The target is the UPF0145 protein EPD65_08390 from Nocardioides.

Target sequence: MIIVTTNDVPGARIEHTFGEVFGLTVRSRNIGSNIGAGFKSLAGGELKGITSLLHDCRKEALARLATEAEAIGGNAVVAFRFETTEYAGSGVEVCAYGTAVRIAEGA

Starting nanobody, numbered sequentially along the chain: EVQLQASGGGLVQAGGSLRLSCAASRSIAGFRITGWYRQAPGKQRELVASIRKDGSTLYPDSVKGRFAISRDNAENTVYLQMNSLKPEDTAVYYCNTLDEDYNLFWGQGTQVTVSS

The two are predicted to dock like this:
């Protein structure tokens, strides 16, 4: 699955546009990250426990985006973005979104 | 785990109609996307219809106006109504679904043959 932040894929032609696709993940902030973040915030520097969690969330959201694109008939996603937000005051949502398309190698 | 059973294929003359069924092993009310695909010999698998949880549908131009996808939540089944069939519609037809947890499942194929 080719996933790009641009509106096209260089060297390829968009044959069909399937529309928007999403990959969502939601993680609790209150159990592991609050304890670890509090301790490391007192010392300063990188919050490695939270950084690792956010990397995992982004990977999961991206994988879910790719799976939704496949499910609607796409082989690529263009105009891809991440969005993050608080969910219900106690969780963090990571959303990967974009436009599912079918591409062919260009001519 | 979701099991999908595709059925309703067969031999039909050009201009005829068929209705394919994709029966799921559990409730379909929460499925994010369910779709129908086809693959002719020597060709790549291509989408022919999809339906999202909110009921919105999508069709490629090659079948738009001739094919209709629908859901029956009471029967846990997604249908593909195929009208005005053409010889180029001959293929093995597959259904798939993306469930509530982003797991993708495929059914076994059902053969559709359209004769001239």
């Amino acid at each position: 699955m080719i996933i790009v932040t641009t509106n096209d894929v260089p060297g390829a032609r968009i044959e069909h546009t399937f529309g928007e696709v999403f990959g969502l993940t939601v993680r609790s902030r209150n159990i592991g990250s609050n304890i670890g973040a509090g301790f490391k915030s007192l010392a300063g520097g990188e919050l490695k426990g939270i950084t690792s969690l956010l990397h995992d969330c982004r990977k999961e959201a991206l994988a879910r985006l790719a799976t939704e694109a496949e499910a609607i008939g796409g082989n690529a996603v263009v105009a891809f973005r991440f969005e993050t937000t608080e969910y219900a005051g106690s969780g963090v949502e990571v959303c990967a979104y974009g436009t599912a398309v079918r591409i062919a190698e260009g001519a | 785990e979701v099991q999908l059973q595709a059925s309703g294929g067969g031999l039909v003359q050009a201009g005829g109609s068929l209705r394919l069924s994709c029966a799921a092993s559990r409730s379909i009310a929460g499925f994010r996307i369910t779709g129908w695909y086809r693959q002719a010999p020597g060709k790549q698998r291509e989408l022919v219809a999809s339906i999202r949880k909110d009921g919105s549908t999508l069709y490629p131009d090659s079948v738009k106006g001739r094919f209709a996808i629908s859901r029956d939540n009471a029967e846990n089944t997604v249908y593909l109504q195929m009208n005005s069939l053409k010889p180029e519609d001959t293929a093995v037809y597959y259904c798939n679904t993306l469930d509530e947890d982003y797991n993708l499942f495929w059914g076994q194929g059902t053969q559709v043959t359209v004769s001239s």

All structures and binding outcomes described here are computed predictions rather than measurements.

In the first trial, the binder bearing L104G is predicted to hold the target less well than the template, meaning the best design so far, here the starting nanobody. L104, in CDR3, packs against target E70 and A71. Glycine removes that side chain and loosens the backbone, and no reliable pose emerges.

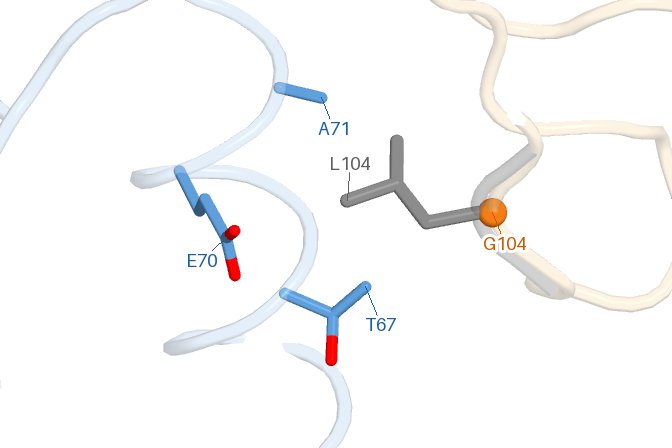
L104G is overlaid on the template pose beside target T67, E70 and A71, with the old side chain gray, the new residue orange and the target's residues blue. These views use one predicted model apiece and draw its polar contacts as dashes; some don't hold up in repeat predictions, and the text doesn't count them.

The predicted effect of L104T is, in a word, unfavorable. The variant cannot be placed with confidence, so the reason is an inference: threonine may be too short and polar to replace leucine against target E70 and A71.

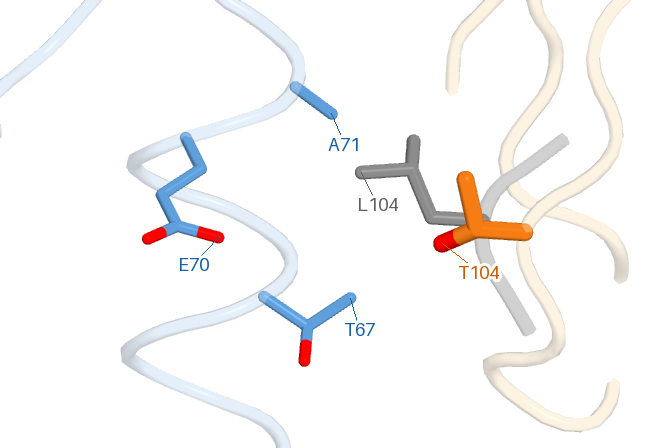
L104T is shown with target T67, E70 and A71.

The Y102F variant, also in CDR3, is computed to bind less tightly than the template. Y102 rests against target G23 and R64 and hydrogen-bonds to the backbone of target L24. Phenylalanine keeps the ring but lacks the hydroxyl, and the uncertain pose suggests that this template depends on the hydrogen bond.

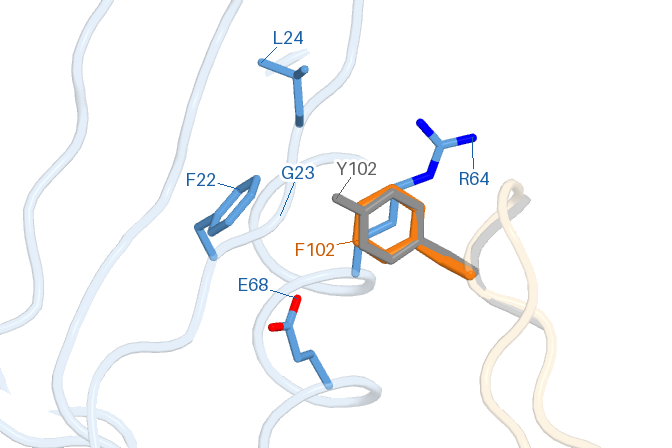
Y102F is shown with target G23, L24 and R64.

With L104I in place, the modelled binder underperforms the template and has no dependable pose. Isoleucine matches leucine in size and is similarly hydrophobic, so its branching next to the backbone may be what fits poorly against target E70 and A71.

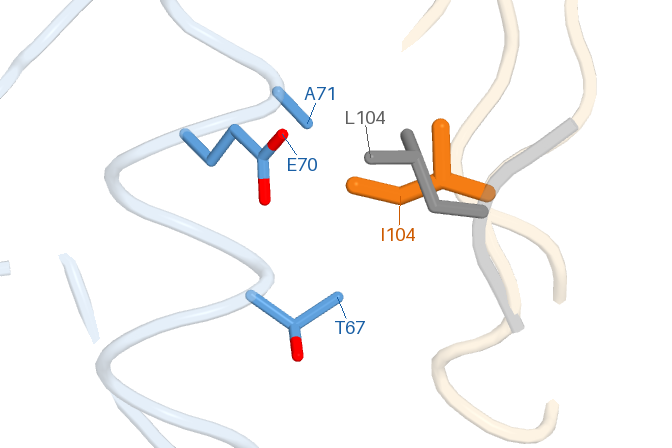
L104I is shown beside target T67, E70 and A71.

Against the target, the Y102I variant is predicted to perform worse than the template. Isoleucine offers neither a hydroxyl for the backbone of target L24 nor a flat ring to lie over G23 and R64. The complex is too uncertain to separate these losses.

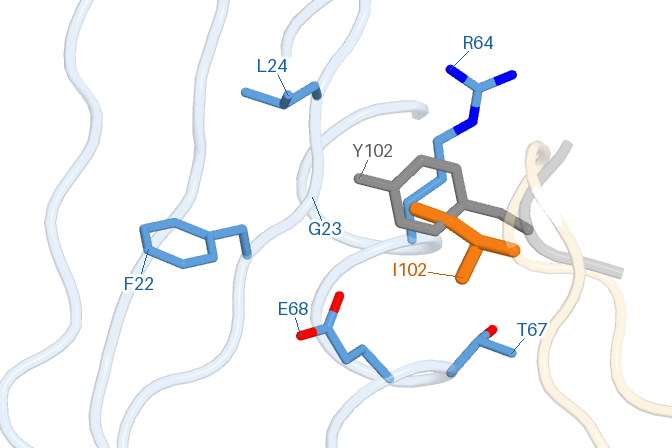
Y102I is overlaid on the template pose near target G23, L24 and R64.

R52Y, in CDR2, is expected to impair binding. R52 hydrogen-bonds to the backbone of target E20 and forms a salt bridge with target E68, linking a strand to a helix. Tyrosine cannot supply the positive charge, and no convincing pose is found.

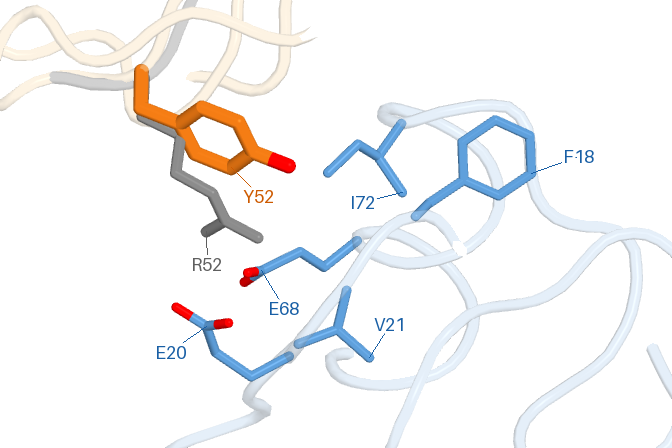
R52Y is overlaid on the template pose near target F18, E20, E68 and I72.

The binder bearing R52I is predicted to adhere less well than the template, again without a reliable pose. The isoleucine side chain can make neither polar contact with target E20 and E68. Both replacements suggest that this acidic site favors the reach, charge and hydrogen-bond donors of arginine.

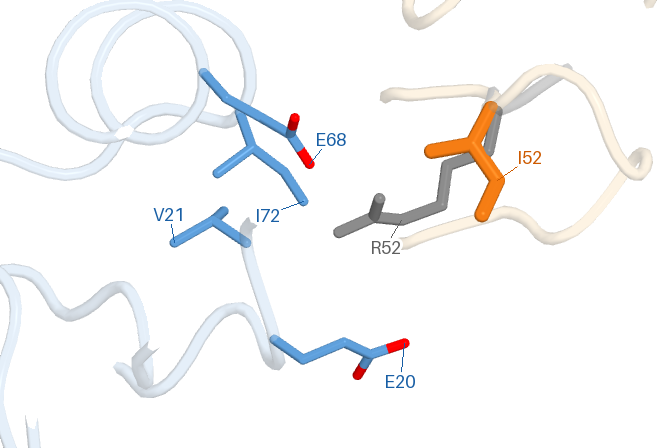
R52I is overlaid on the template pose near target E20, E68 and I72.

The computed effect of L104M is best summarized as neutral. Methionine keeps the contact with target A71 and exchanges E70 for T67, while binder I33 also gains contact with A71. Like leucine, it is long, hydrophobic and unbranched next to the backbone, which may explain why it is tolerated. The template keeps L104.

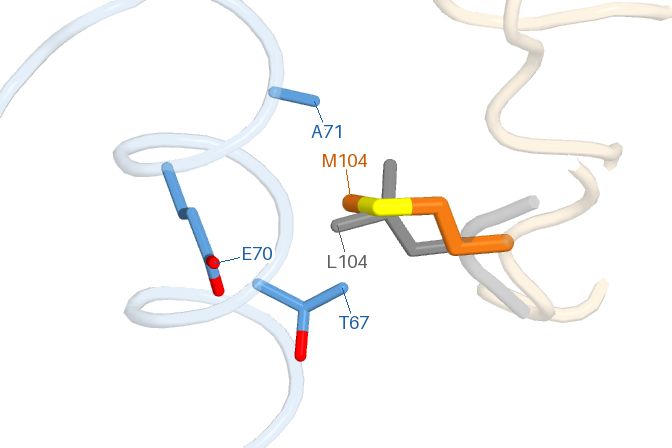
L104M is shown with target T67, E70 and A71.

The D101G variant, in CDR3, is predicted to bind more tightly than the template and replaces it. Both aspartate and glycine only graze target R64, so the contacts do not explain the gain. Glycine may let the loop settle more comfortably around the neighboring binder residue Y102.

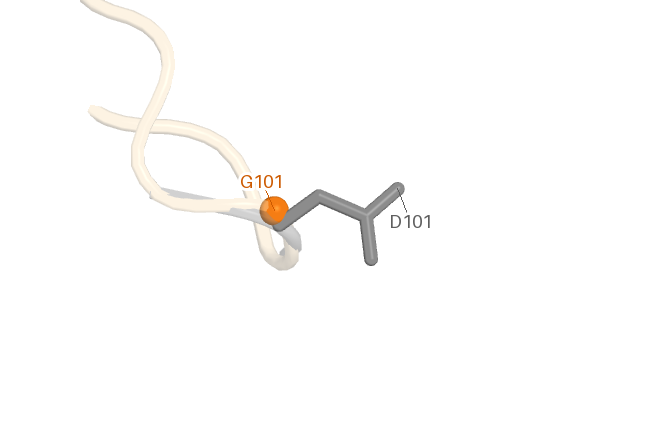
D101G is shown with no target residue close enough to be drawn.

With Y102F added to D101G, the modelled binder falls short of the template. Here Y102 hydrogen-bonds to the backbone of target F22 and L24 while lying against G23 and R64. Without the hydroxyl the placement is again uncertain, consistent with these bonds anchoring the loop.

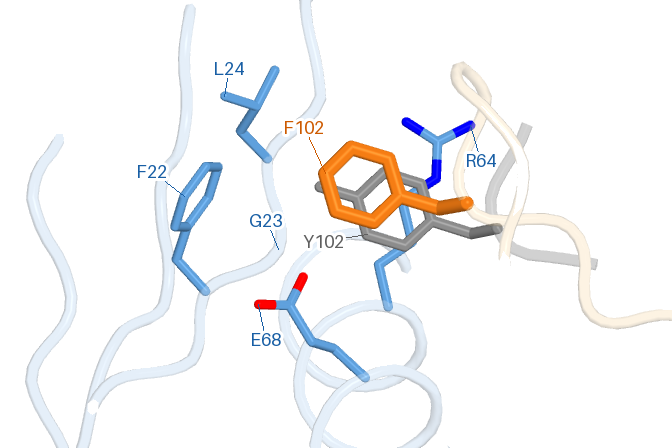
Y102F in the D101G background is shown with target F22, G23, L24 and R64.

Against the target, the L58F variant is predicted to perform far better than the template and is carried forward. In CDR2, L58 touches target F18, whereas F58 spreads across target H16, F18, G73 and R102. The broad ring plausibly suits these aromatic and cationic neighbors. Other contacts rearrange as well. Binder S50 now packs against target I72 and hydrogen-bonds to its backbone, and binder R52 gains a bond to the backbone of F18. In the framework, Y37 gives up its bonds to the backbone of target A71 and G73, and L47 leaves target F18.

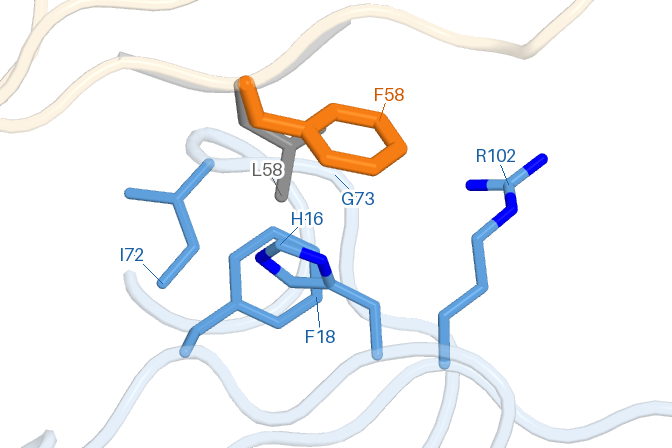
L58F is shown with target H16, F18, G73 and R102, with the previous binder overlaid on the new pose.

L98T, in CDR3, is expected to impair binding severely. L98 lies against T67 and E68 on the target helix, but the shorter threonine only brushes T67. Binder S50 moves its hydrogen bond from target I72 to A71, and binder F58 trades target H16 for I72. Lost packing on the helix is the likely cause.

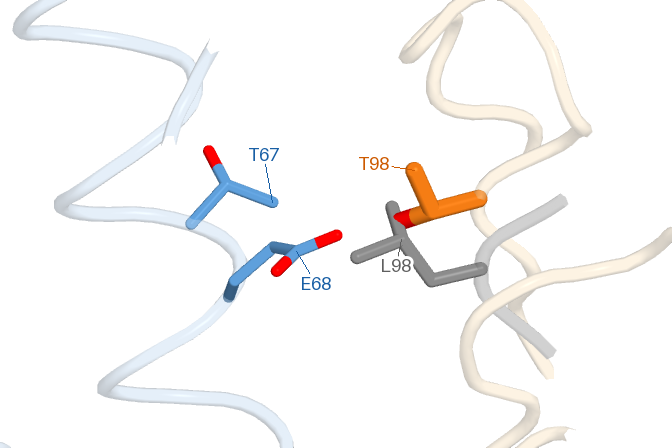
L98T is shown with target T67 and E68.

The binder bearing L98N is predicted to hold the target far less well than the template. Asparagine resembles leucine in outline but is polar, and it retains only a glancing contact with target E68. Binder R32 loses target F22, and binder S50 again shifts from I72 to A71. The position appears to need nonpolar bulk, even though the target residues it faces are polar.

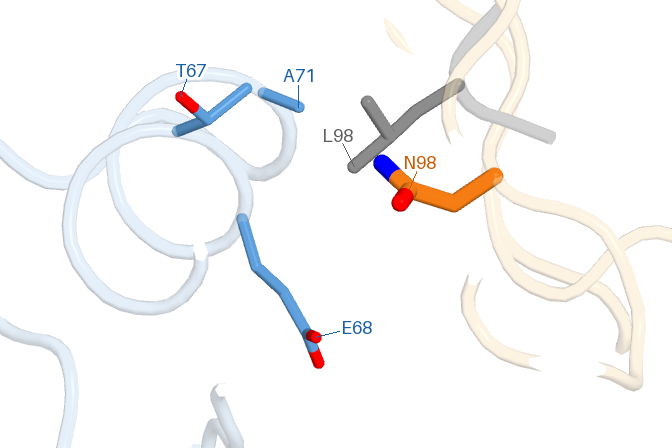
L98N is shown with target T67, E68 and A71.

The predicted effect of I33V, in CDR1, is in a word favorable, and the mutation joins the template. I33 contacts target E68, A71 and I72, whereas valine, one carbon smaller, keeps only the nonpolar A71 and I72. Withdrawing from charged E68 may relieve crowding or leave it more room for polar partners.

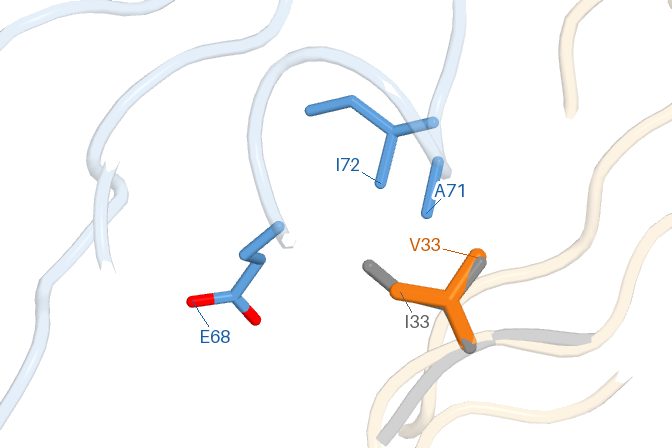
I33V is shown with target E68, A71 and I72.

The L98Q variant is computed to bind far less tightly than the template. Glutamine hydrogen-bonds to target E68 in place of leucine's packing against T67 and E68, and the pose shifts. Binder R32 loses target F22, V33 loses target A71, and S50 loses its bond to target I72. Some framework contacts form, but binder D61 approaches the like-charged target E15. The new hydrogen bond apparently cannot compensate for the lost packing.

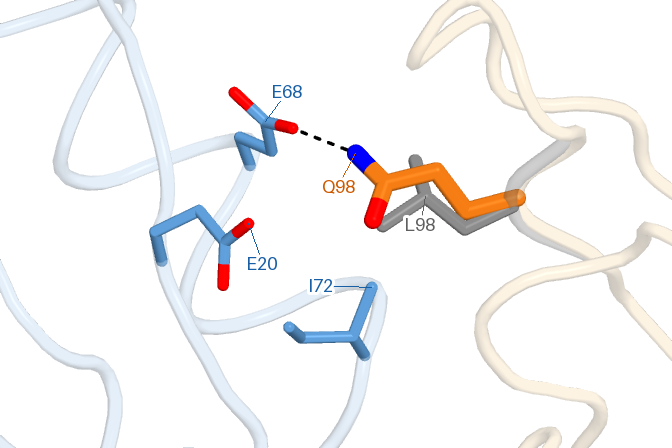
L98Q is shown with target E20, E68 and I72, with the previous binder overlaid on the new pose.

With Y102F in place alongside D101G, L58F and I33V, the modelled binder appears to match the template. F102 loses tyrosine's hydrogen bonds to the target backbone but packs against target F22, G23, L24 and R64. The interface may now be secure enough elsewhere to spare the hydroxyl, although the roles of L58F and I33V in this tolerance cannot be separated. The template retains Y102.

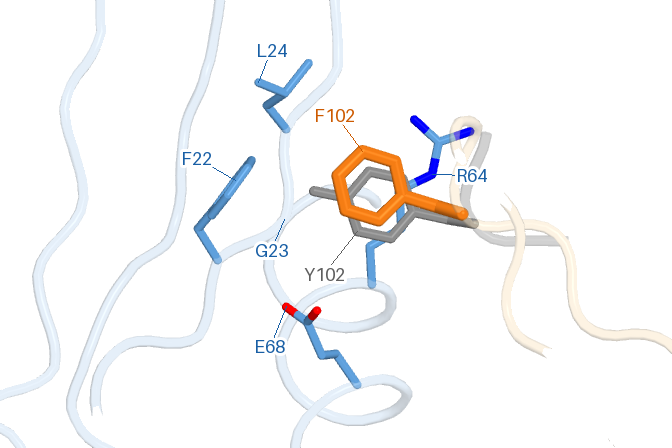
Y102F in the triple-mutant background is shown with target F22, G23, L24 and R64.

Against the target, the R32K variant, in CDR1, is predicted to perform on par with the template, which keeps R32. Lysine preserves the salt bridge to target E68 but loses arginine's packing against target F22, suggesting that the charge matters more than that contact.

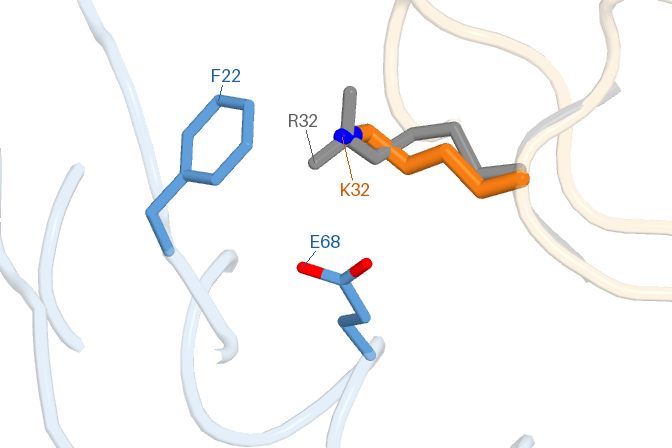
R32K is shown with target F22 and E68.

The best design overall combines I33V, L58F and D101G. It has a confidently modelled interface and is predicted to bind far better than the starting nanobody.

Final sequence: EVQLQASGGGLVQAGGSLRLSCAASRSIAGFRVTGWYRQAPGKQRELVASIRKDGSTFYPDSVKGRFAISRDNAENTVYLQMNSLKPEDTAVYYCNTLDEGYNLFWGQGTQVTVSS

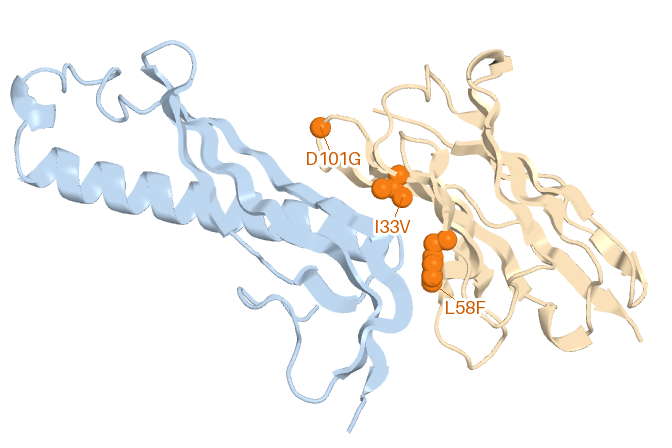
The final complex is shown with the target pale blue, the binder pale orange and the I33V, L58F and D101G sites as orange spheres.

The predictions favor a binder that grips both the target's strand residues from H16 to L24 and its helix from R64 to I72. On the strand side, they favor phenylalanine at binder position 58 for the patch around target F18, arginine at 52 for hydrogen bonds to the target backbone, and an aromatic ring at 102 over target G23 and R64. Tyrosine is the safer ring, since phenylalanine matches it only in the most improved background. On the helix side, they favor leucine at binder position 98, a compact valine at 33, and leucine or methionine at 104, the last tested only in the starting design. Either arginine or lysine at 32 pairs with target E68, and binder S50 bonds to the backbone of target I72. Glycine is preferred to aspartate at binder position 101 despite making little contact.

The changes to avoid, according to the predictions, are above all polar side chains at binder position 98, even one that gains a hydrogen bond. Also disfavored are glycine or β-branched residues at 104, tyrosine or isoleucine at 52, and isoleucine in place of the ring at 102.